The target is Mth938-like domain-containing protein.

Target sequence: MVVDGRRYTSDLIIRPDGVLDGWWRKEGHRLHLEDLDKALEAEPEVLVVGTGYAGLMKVPKDVREALSARGIEVVVESTRKAWRTYNRLVEEGRRVVAAFHLTC

Starting minibinder sequence: QEELSEDEEPEAIFAIKDAKGNYQYLIIFSSKGGQYLLFETEKEFKAFLKKNNLEAEFKSTRKDKSGNTLFVGEVSRKQ

Computed backbone of the complex, before any changes:
């Protein structure tokens, strides 16, 4: 039997109904609210943003404020820390969406 | 036909069963800036684990209001 996984290096969004590979972002080092349309469609209580293994993606104040204005709790961490936080929140029963930058 | 090199360390594992009963399995690796693999069947996922001498243990199962079930877990190399 052939093992047939698709290898990816792109960014990703994890939603309760499935993984969105190939997450396109407007700017490589900066998160824009427009980048989050697909994450927000899932109506998260908590959005966990991974800023990369080197932590280089910025999540500007205006983006954080826009999420807060929608009642969404946002967690911003380096991606290694972010997936651990994601796991914890899921185990606690929260409706969580992850938006992970995986490179740099 | 994915094989892990010895310097690719698995970090995180997830599974999602959508409301129609379809599965996705996601494995994230920490080597050199992070990569991931997606599998659309349990058969392919388990074959990958066996081929790469990996163990997986899912910690939780939650069904949401839309009928989706999210599994989170741990992945490690077998000793």
């Amino acid at each position: 039997m052939v093992v047939d996984g698709r290898r990816y290096t792109s960014d990703l969004i994890i939603r309760p109904d499935g993984v969105l590979d190939g997450w396109w972002r407007k700017e490589g080092h900066r998160l824009h609210l427009e980048d989050l349309d697909k994450a927000l469609e899932a109506e998260p209580e908590v959005l966990v943003v991974g800023t990369g293994y080197a932590g280089l993606m910025k999540v500007p104040k205006d983006v954080r404020e826009a999420l807060s204005a929608r009642g969404i709790e946002v967690v911003v961490e380096s991606t290694r820390k972010a997936w651990r936080t994601y796991n914890r929140l899921v185990e606690e029963g929260r409706r969580v969406v992850a938006a992970f930058h995986l490179t740099c | 036909q994915e094989e892990l090199s010895e310097d690719e360390e698995p970090e995180a594992i997830f599974a999602i069963k959508d409301a129609k009963g379809n599965y996705q399995y996601l494995i994230i690796f920490s080597s050199k800036g992070g990569q991931y693999l997606l599998f659309e069947t349990e058969k392919e996922f388990k074959a990958f684990l066996k081929k790469n001498n990996l163990e997986a243990e899912f910690k939780s199962t939650r069904k949401d209001k839309s009928g989706n079930t999210l599994f989170v877990g741990e992945v490690s190399r077998k000793q």

Every structure and every effect on binding described here was predicted by computation rather than measured.

The first step tried Ala12Ile + Arg62Gln on the starting binder, which served as the initial reference. Ala12, on the binder's first strand, rested against target Trp83, while Arg62 reached from a loop to hydrogen-bond with the backbone of target Val90 and Glu91. The pair was predicted to be deleterious. Ile12 still met Trp83, but Gln62 moved to target Arg94 and Arg95, and binder Leu26 and Leu38 lost some packing. Those losses may have mattered, though neither swap could be singled out.

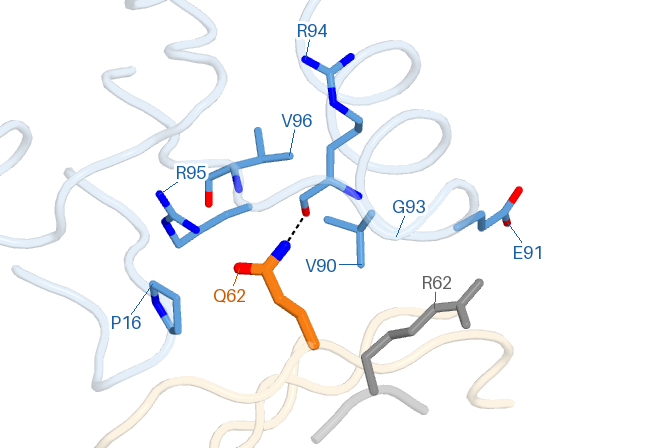
Arg62Gln near target Val90, Glu91, Arg94 and Arg95, with the old side chain in gray, the new one in orange and target residues in blue. The close-ups each come from a single predicted structure, whose polar contacts are dashed; the text follows the consensus of the predictions, so the two can differ.

Next came Phe39Gln, on the binder's third strand, where the phenylalanine lay against target Asp4 and Gly5. Predicted affinity was much lower, and the variant could not be placed on the target with confidence. A flat ring can cover the exposed backbone around a glycine, a job that a flexible, polar glutamine probably did poorly.

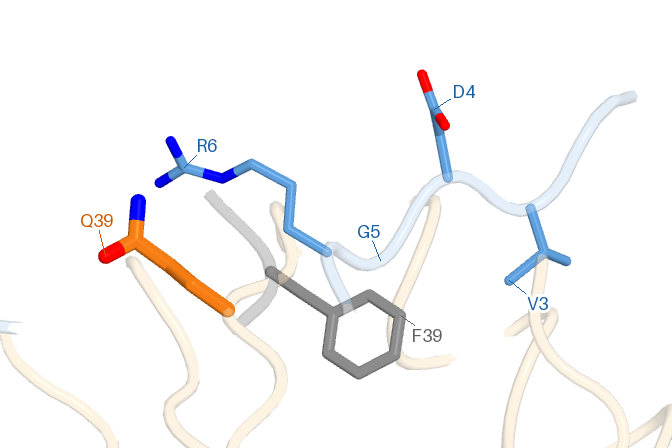
Phe39Gln beside target Val3, Asp4, Gly5 and Arg6.

Gln1Leu + Asn68Phe changed two binder loop residues. Gln1 only grazed target Val3 and Asp4, and Asn68 sat against target Pro16 and Asp17. Together the swaps were predicted to impair binding severely. No reliable complex emerged to explain why, although both put greasy side chains near aspartates, which generally prefer water or polar partners.

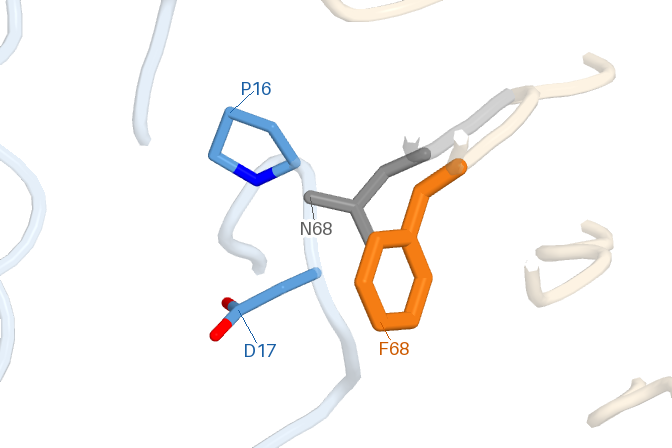
Asn68Phe next to target Pro16 and Asp17.

Ala12Asn + Lys63Glu revisited the alanine beside target Trp83 and reversed the charge of a binder loop residue that had no steady contact with the target. This step was computed to be favorable and became the reference. Asn12 formed a hydrogen bond with target Asn87, one helical turn from Trp83, and binder Leu37 picked up contact with target Arg6. Glu63 still had no steady partner. The pairing of two amides was a plausible source of the gain, but the swaps were not tested apart.

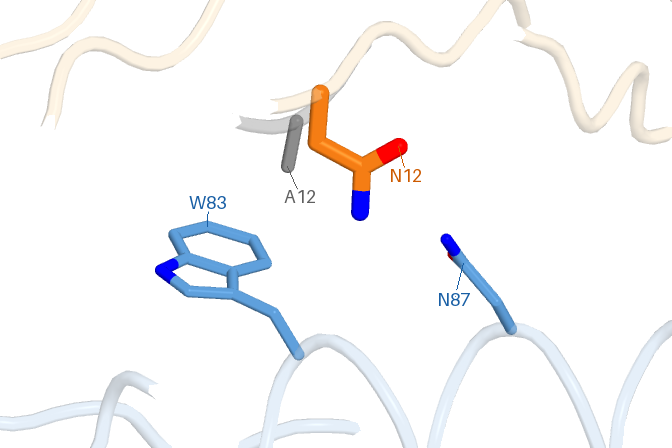
Ala12Asn with target Trp83 and Asn87.

In Gly33Trp + Tyr36Ile, the loop glycine had only brushed target Tyr53, Leu102 and Thr103. Binder Tyr36, on the third strand, paired its backbone with target Tyr8, hydrogen-bonded to Ser10 and nestled among Tyr8, Leu12, Asp21 and Leu102. The variant was far inferior by the score, and its position on the target was uncertain. Isoleucine lacks tyrosine's reach and hydroxyl, so it may have left that site underfilled; the bulky tryptophan could also have interfered.

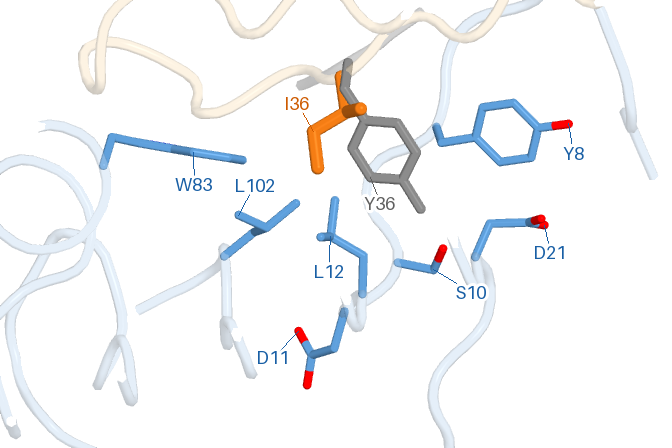
Tyr36Ile among target Tyr8, Ser10, Leu12, Asp21 and Leu102.

The following step was Ile16Val + Leu38Arg. Binder Ile16 touched target Asp17 and Gly18 from the first strand, and Leu38 leaned on target Tyr8 and Val19 from the third. The combination was predicted to be strongly deleterious. Val16 kept the same partners, while Arg38 traded its nonpolar contacts for a salt bridge with target Asp21. Hydrogen bonds from binder Glu11 to target Tyr53 and from binder Asn12 to target Asn87 also disappeared. The new charge pair apparently could not repay these losses.

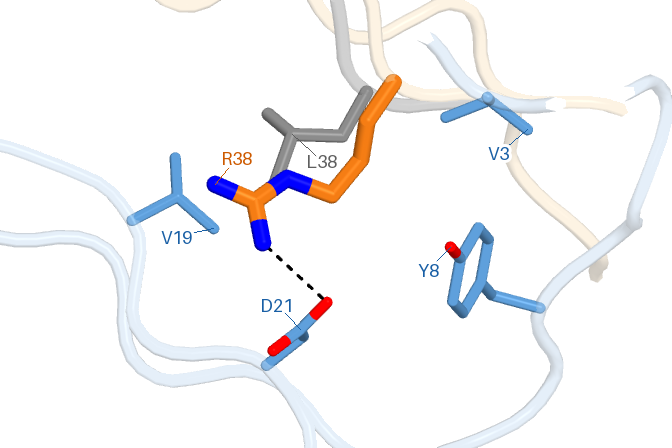
Leu38Arg near target Tyr8, Val19 and Asp21.

Gln35Met altered a third-strand residue that hydrogen-bonded to target Arg7 and lay against target Thr9. Predicted affinity was lower. Methionine touched both residues but made no hydrogen bond, and binder Leu37 lost its contact with target Arg6. Since the two side chains are similar in size, the glutamine's polar tip was probably the useful feature.

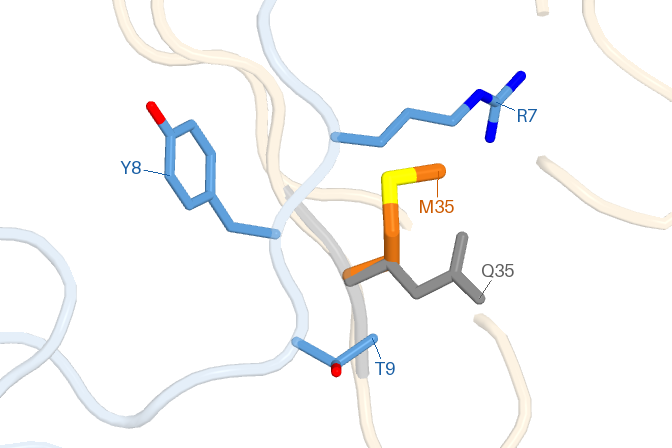
Gln35Met beside target Arg7, Tyr8 and Thr9.

Gln35Lys replaced the same glutamine, the partner of target Arg7 and Thr9, with a positively charged residue. It was computed to be highly unfavorable, and no dependable binding arrangement was found. Like methionine, lysine could not replace the amide as a hydrogen-bond acceptor, and repulsion from the arginine likely added to the cost.

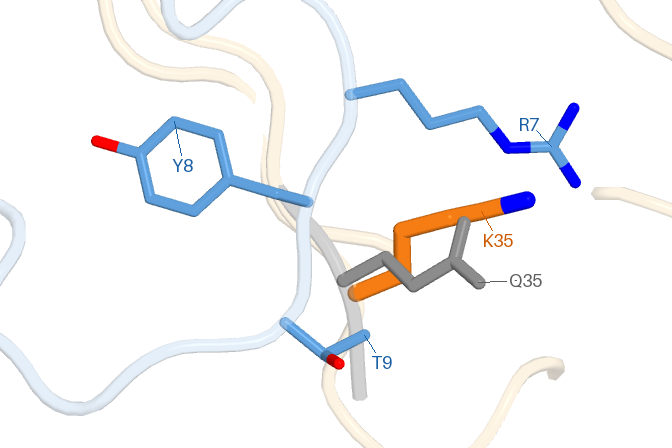
Gln35Lys with target Arg7, Tyr8 and Thr9.

Leu26Tyr + Asp64Leu came next. Leu26, on the binder's second strand, contacted target Ile14 and Trp83, and the loop residue Asp64 made a salt bridge with target Arg95. These swaps were predicted to impair binding greatly, leaving no trustworthy model of the complex. Leucine could not have kept the salt bridge, and tyrosine may have crowded a nonpolar spot, but their separate effects remained unknown.

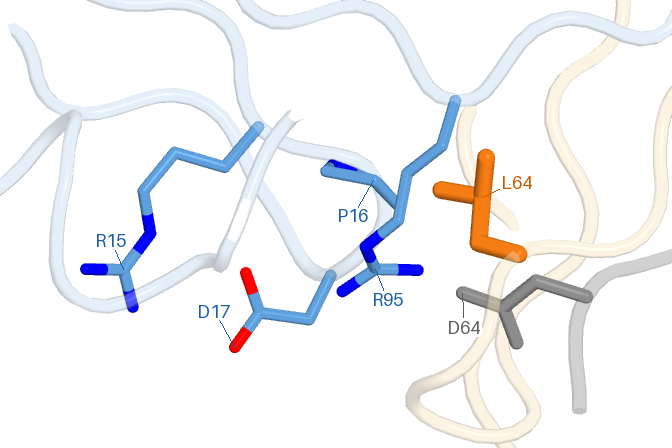
Asp64Leu near target Arg15, Pro16, Asp17 and Arg95.

Phe14Tyr + Gln35Ile added a hydroxyl to a first-strand ring that lay against target Trp83, Tyr86 and Asn87, and again replaced the glutamine bonded to target Arg7. By the score, the result was inferior to the reference. Tyr14 kept the ring's contacts and gained a hydrogen bond to Asn87. Ile35 touched Arg7 without bonding to it and no longer reached target Thr9. That echoed the methionine result, although a cost from Tyr14 could not be excluded.

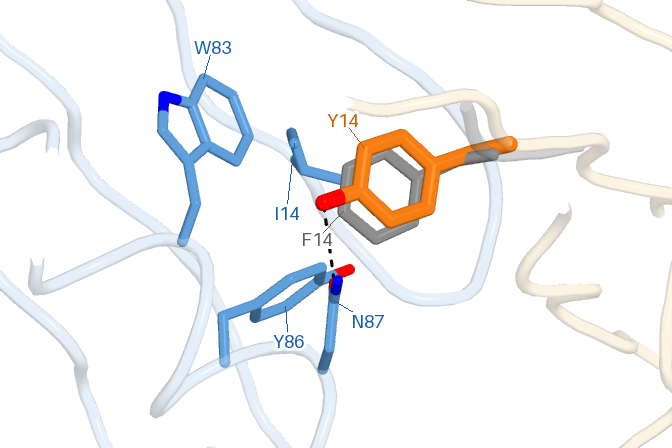
Phe14Tyr among target Ile14, Trp83, Tyr86 and Asn87.

Two binder side chains were shortened in Glu8Asp + Ile16Ala. Glu8 formed a salt bridge from a loop to target Arg7, and Ile16 covered target Asp17 and Gly18. The step was computed to be unfavorable. Asp8 preserved the salt bridge, whereas Ala16 hardly reached Gly18, and binder Glu11 lost its hydrogen bond to target Tyr53. Thinner packing at position 16 was one reasonable explanation, though the shorter acid may also have contributed.

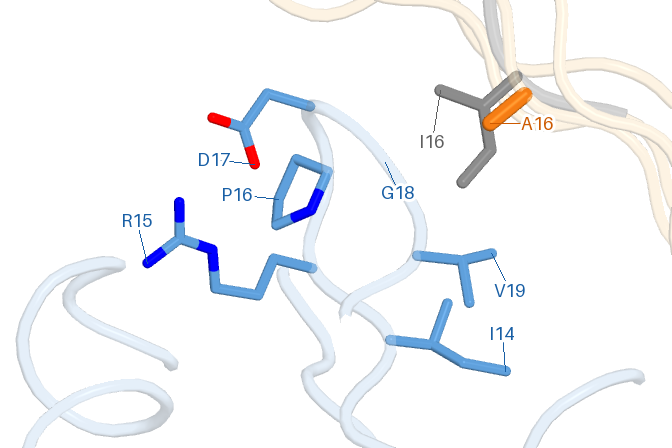
Ile16Ala beside the target stretch from Ile14 to Val19.

Tyr36Leu changed only the binder tyrosine that paired with target Tyr8, bonded to Ser10 and filled the space by Leu12, Asp21 and Leu102. Predicted affinity was far lower, and the binder had no convincing placement. Taken with the earlier isoleucine variant, this suggested that hydrophobicity alone was insufficient here, and that the site called for the ring, the hydroxyl or both.

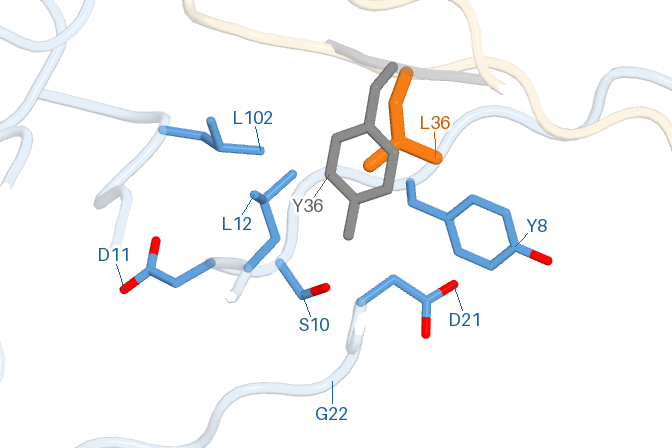
Tyr36Leu among target Tyr8, Ser10, Leu12, Asp21 and Leu102.

Glu2Tyr + Phe14Leu replaced a binder loop glutamate that was salt-bridged to target Arg7, along with the ring facing target Trp83, Tyr86 and Asn87. The pair was predicted to improve binding, and both swaps were carried into the new reference. Tyr2 lay against Arg7 and hydrogen-bonded to it, Leu14 settled against target Ile14 and Tyr86, and binder Thr61 gained contact with target Val90. Leucine may have fitted that nonpolar patch better, or tyrosine may have offered the arginine a broader surface; this step could not tell the two apart.

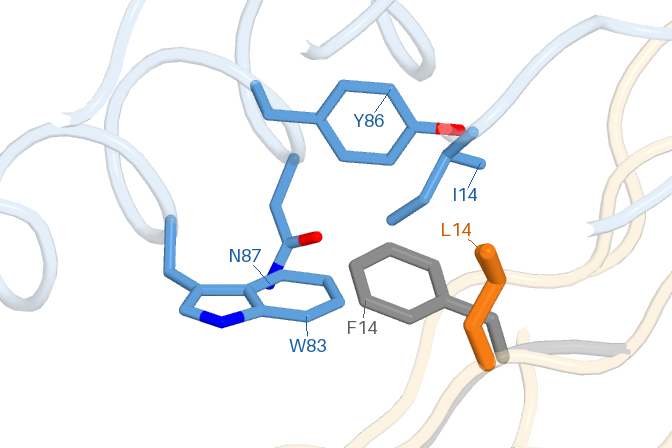
Phe14Leu with target Ile14, Trp83, Tyr86 and Asn87.

Glu11Lys + Gln35Glu altered the charge at two binder strand positions. Glu11 had a salt bridge with target Arg80, and Gln35 still hydrogen-bonded to target Arg7. The change was predicted to be deleterious. Glu35 formed a salt bridge with Arg7, but Lys11 found no lasting partner. Putting a positive charge near Arg80 plausibly outweighed any benefit from Glu35, which was never tried alone.

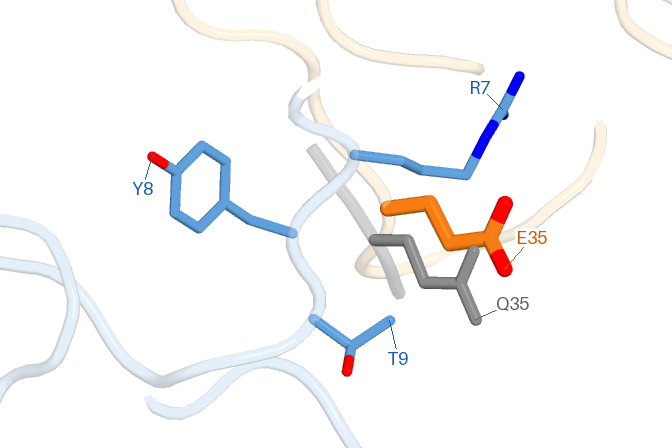
Gln35Glu next to target Arg7, Tyr8 and Thr9.

Glu8Asn + Lys32Arg involved two binder loops: Glu8 was paired with target Arg7, while Lys32 had no consistent target contact. This variant was markedly inferior by the score. Neither new residue engaged the target steadily, and binder Leu26, Leu38 and Val72 each lost some packing. Aspartate had earlier kept the salt bridge at position 8, so removing the negative charge was the likelier cause, though not an isolated one.

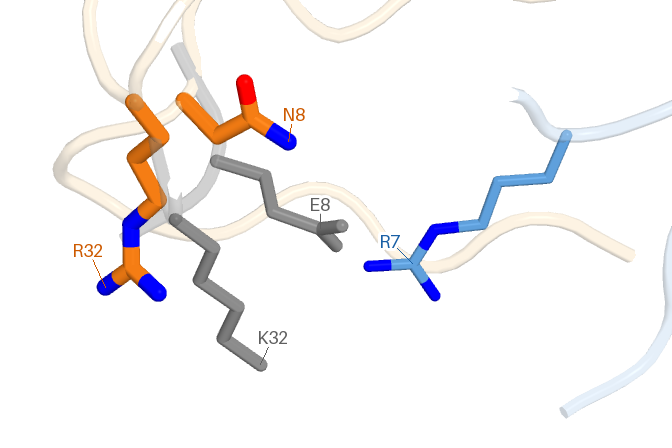
Glu8Asn + Lys32Arg, shown with target Arg7.

Gly34Leu added a side chain on the binder's third strand, where glycine had made only glancing contact with target Tyr53 and Leu102. The swap was predicted to be beneficial and joined the reference. Leu34 tucked against target Tyr53, Thr79, Arg80 and Leu102, and its backbone hydrogen-bonded to that of Leu102, although binder Leu26 lost touch with target Ile14. Leucine probably filled vacant space, and it may also have steadied the strand by replacing a flexible glycine.

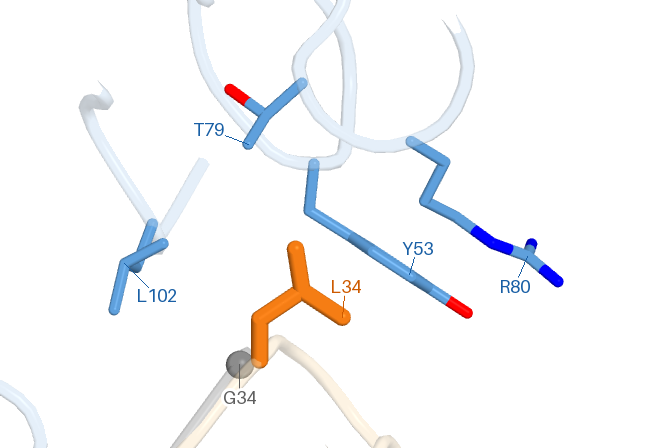
Gly34Leu among target Tyr53, Thr79, Arg80 and Leu102.

Val72Ile enlarged a residue on the binder's fifth strand that rested on Asn87, Val90 and Glu91 of the target helix. It was predicted to be neutral, and the reference kept its valine. Ile72 retained Asn87 and Val90 but not Glu91, and binder Asn12 lost its hydrogen bond to Asn87. The extra carbon seemed to be tolerated without adding anything useful.

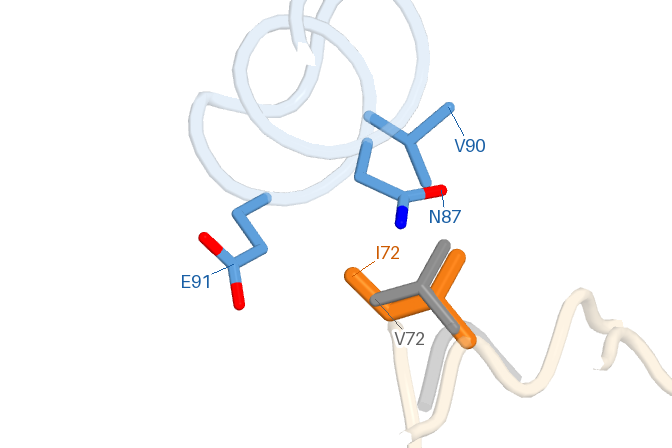
Val72Ile beside target Asn87, Val90 and Glu91.

The best design overall carried Glu2Tyr + Ala12Asn + Phe14Leu + Gly34Leu + Lys63Glu. Its predicted affinity was much higher than that of the starting binder, and its interface was modelled with confidence.

Final sequence: QYELSEDEEPENILAIKDAKGNYQYLIIFSSKGLQYLLFETEKEFKAFLKKNNLEAEFKSTREDKSGNTLFVGEVSRKQ

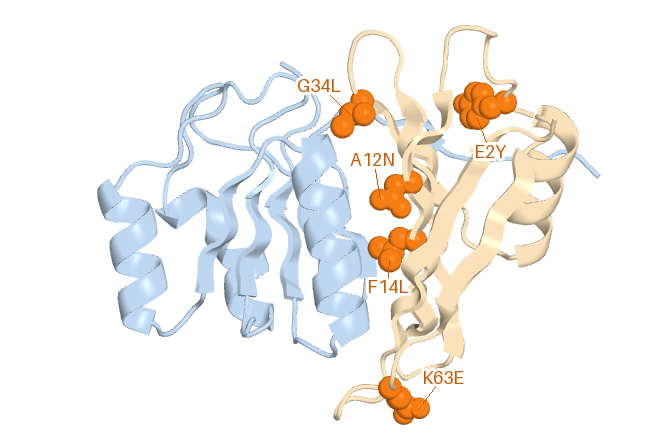
The whole final complex, with the target in pale blue, the binder in pale orange and the side chains that differ from the start as orange spheres.

Against this target, the predictions favored a binder whose third strand paired with the backbone of target Arg6, Tyr8 and Leu102. Along that strand they preferred leucine at 34 to fill the space by target Tyr53, the only gain traced to a single swap. They also favored glutamine at 35 to hydrogen-bond with target Arg7, tyrosine at 36 to combine packing with a bond to target Ser10, and phenylalanine at 39 over target Gly5.

The evidence elsewhere came mostly from paired swaps and was less certain. It favored nonpolar binder residues at Leu14, Ile16, Leu26 and Leu38, an asparagine at 12 facing target Asn87, and a tyrosine at 2, which ended up against target Gly5. Valine and isoleucine served about equally at 72. Acidic side chains at binder positions 8, 11 and 64 matched target Arg7, Arg80 and Arg95, respectively.

The predictions argued against removing those acids, putting a positive charge beside target Arg7, or replacing the rings at binder positions 36 and 39 with smaller side chains. A new salt bridge or hydrogen bond did not by itself ensure higher predicted affinity when existing contacts were lost in the same step.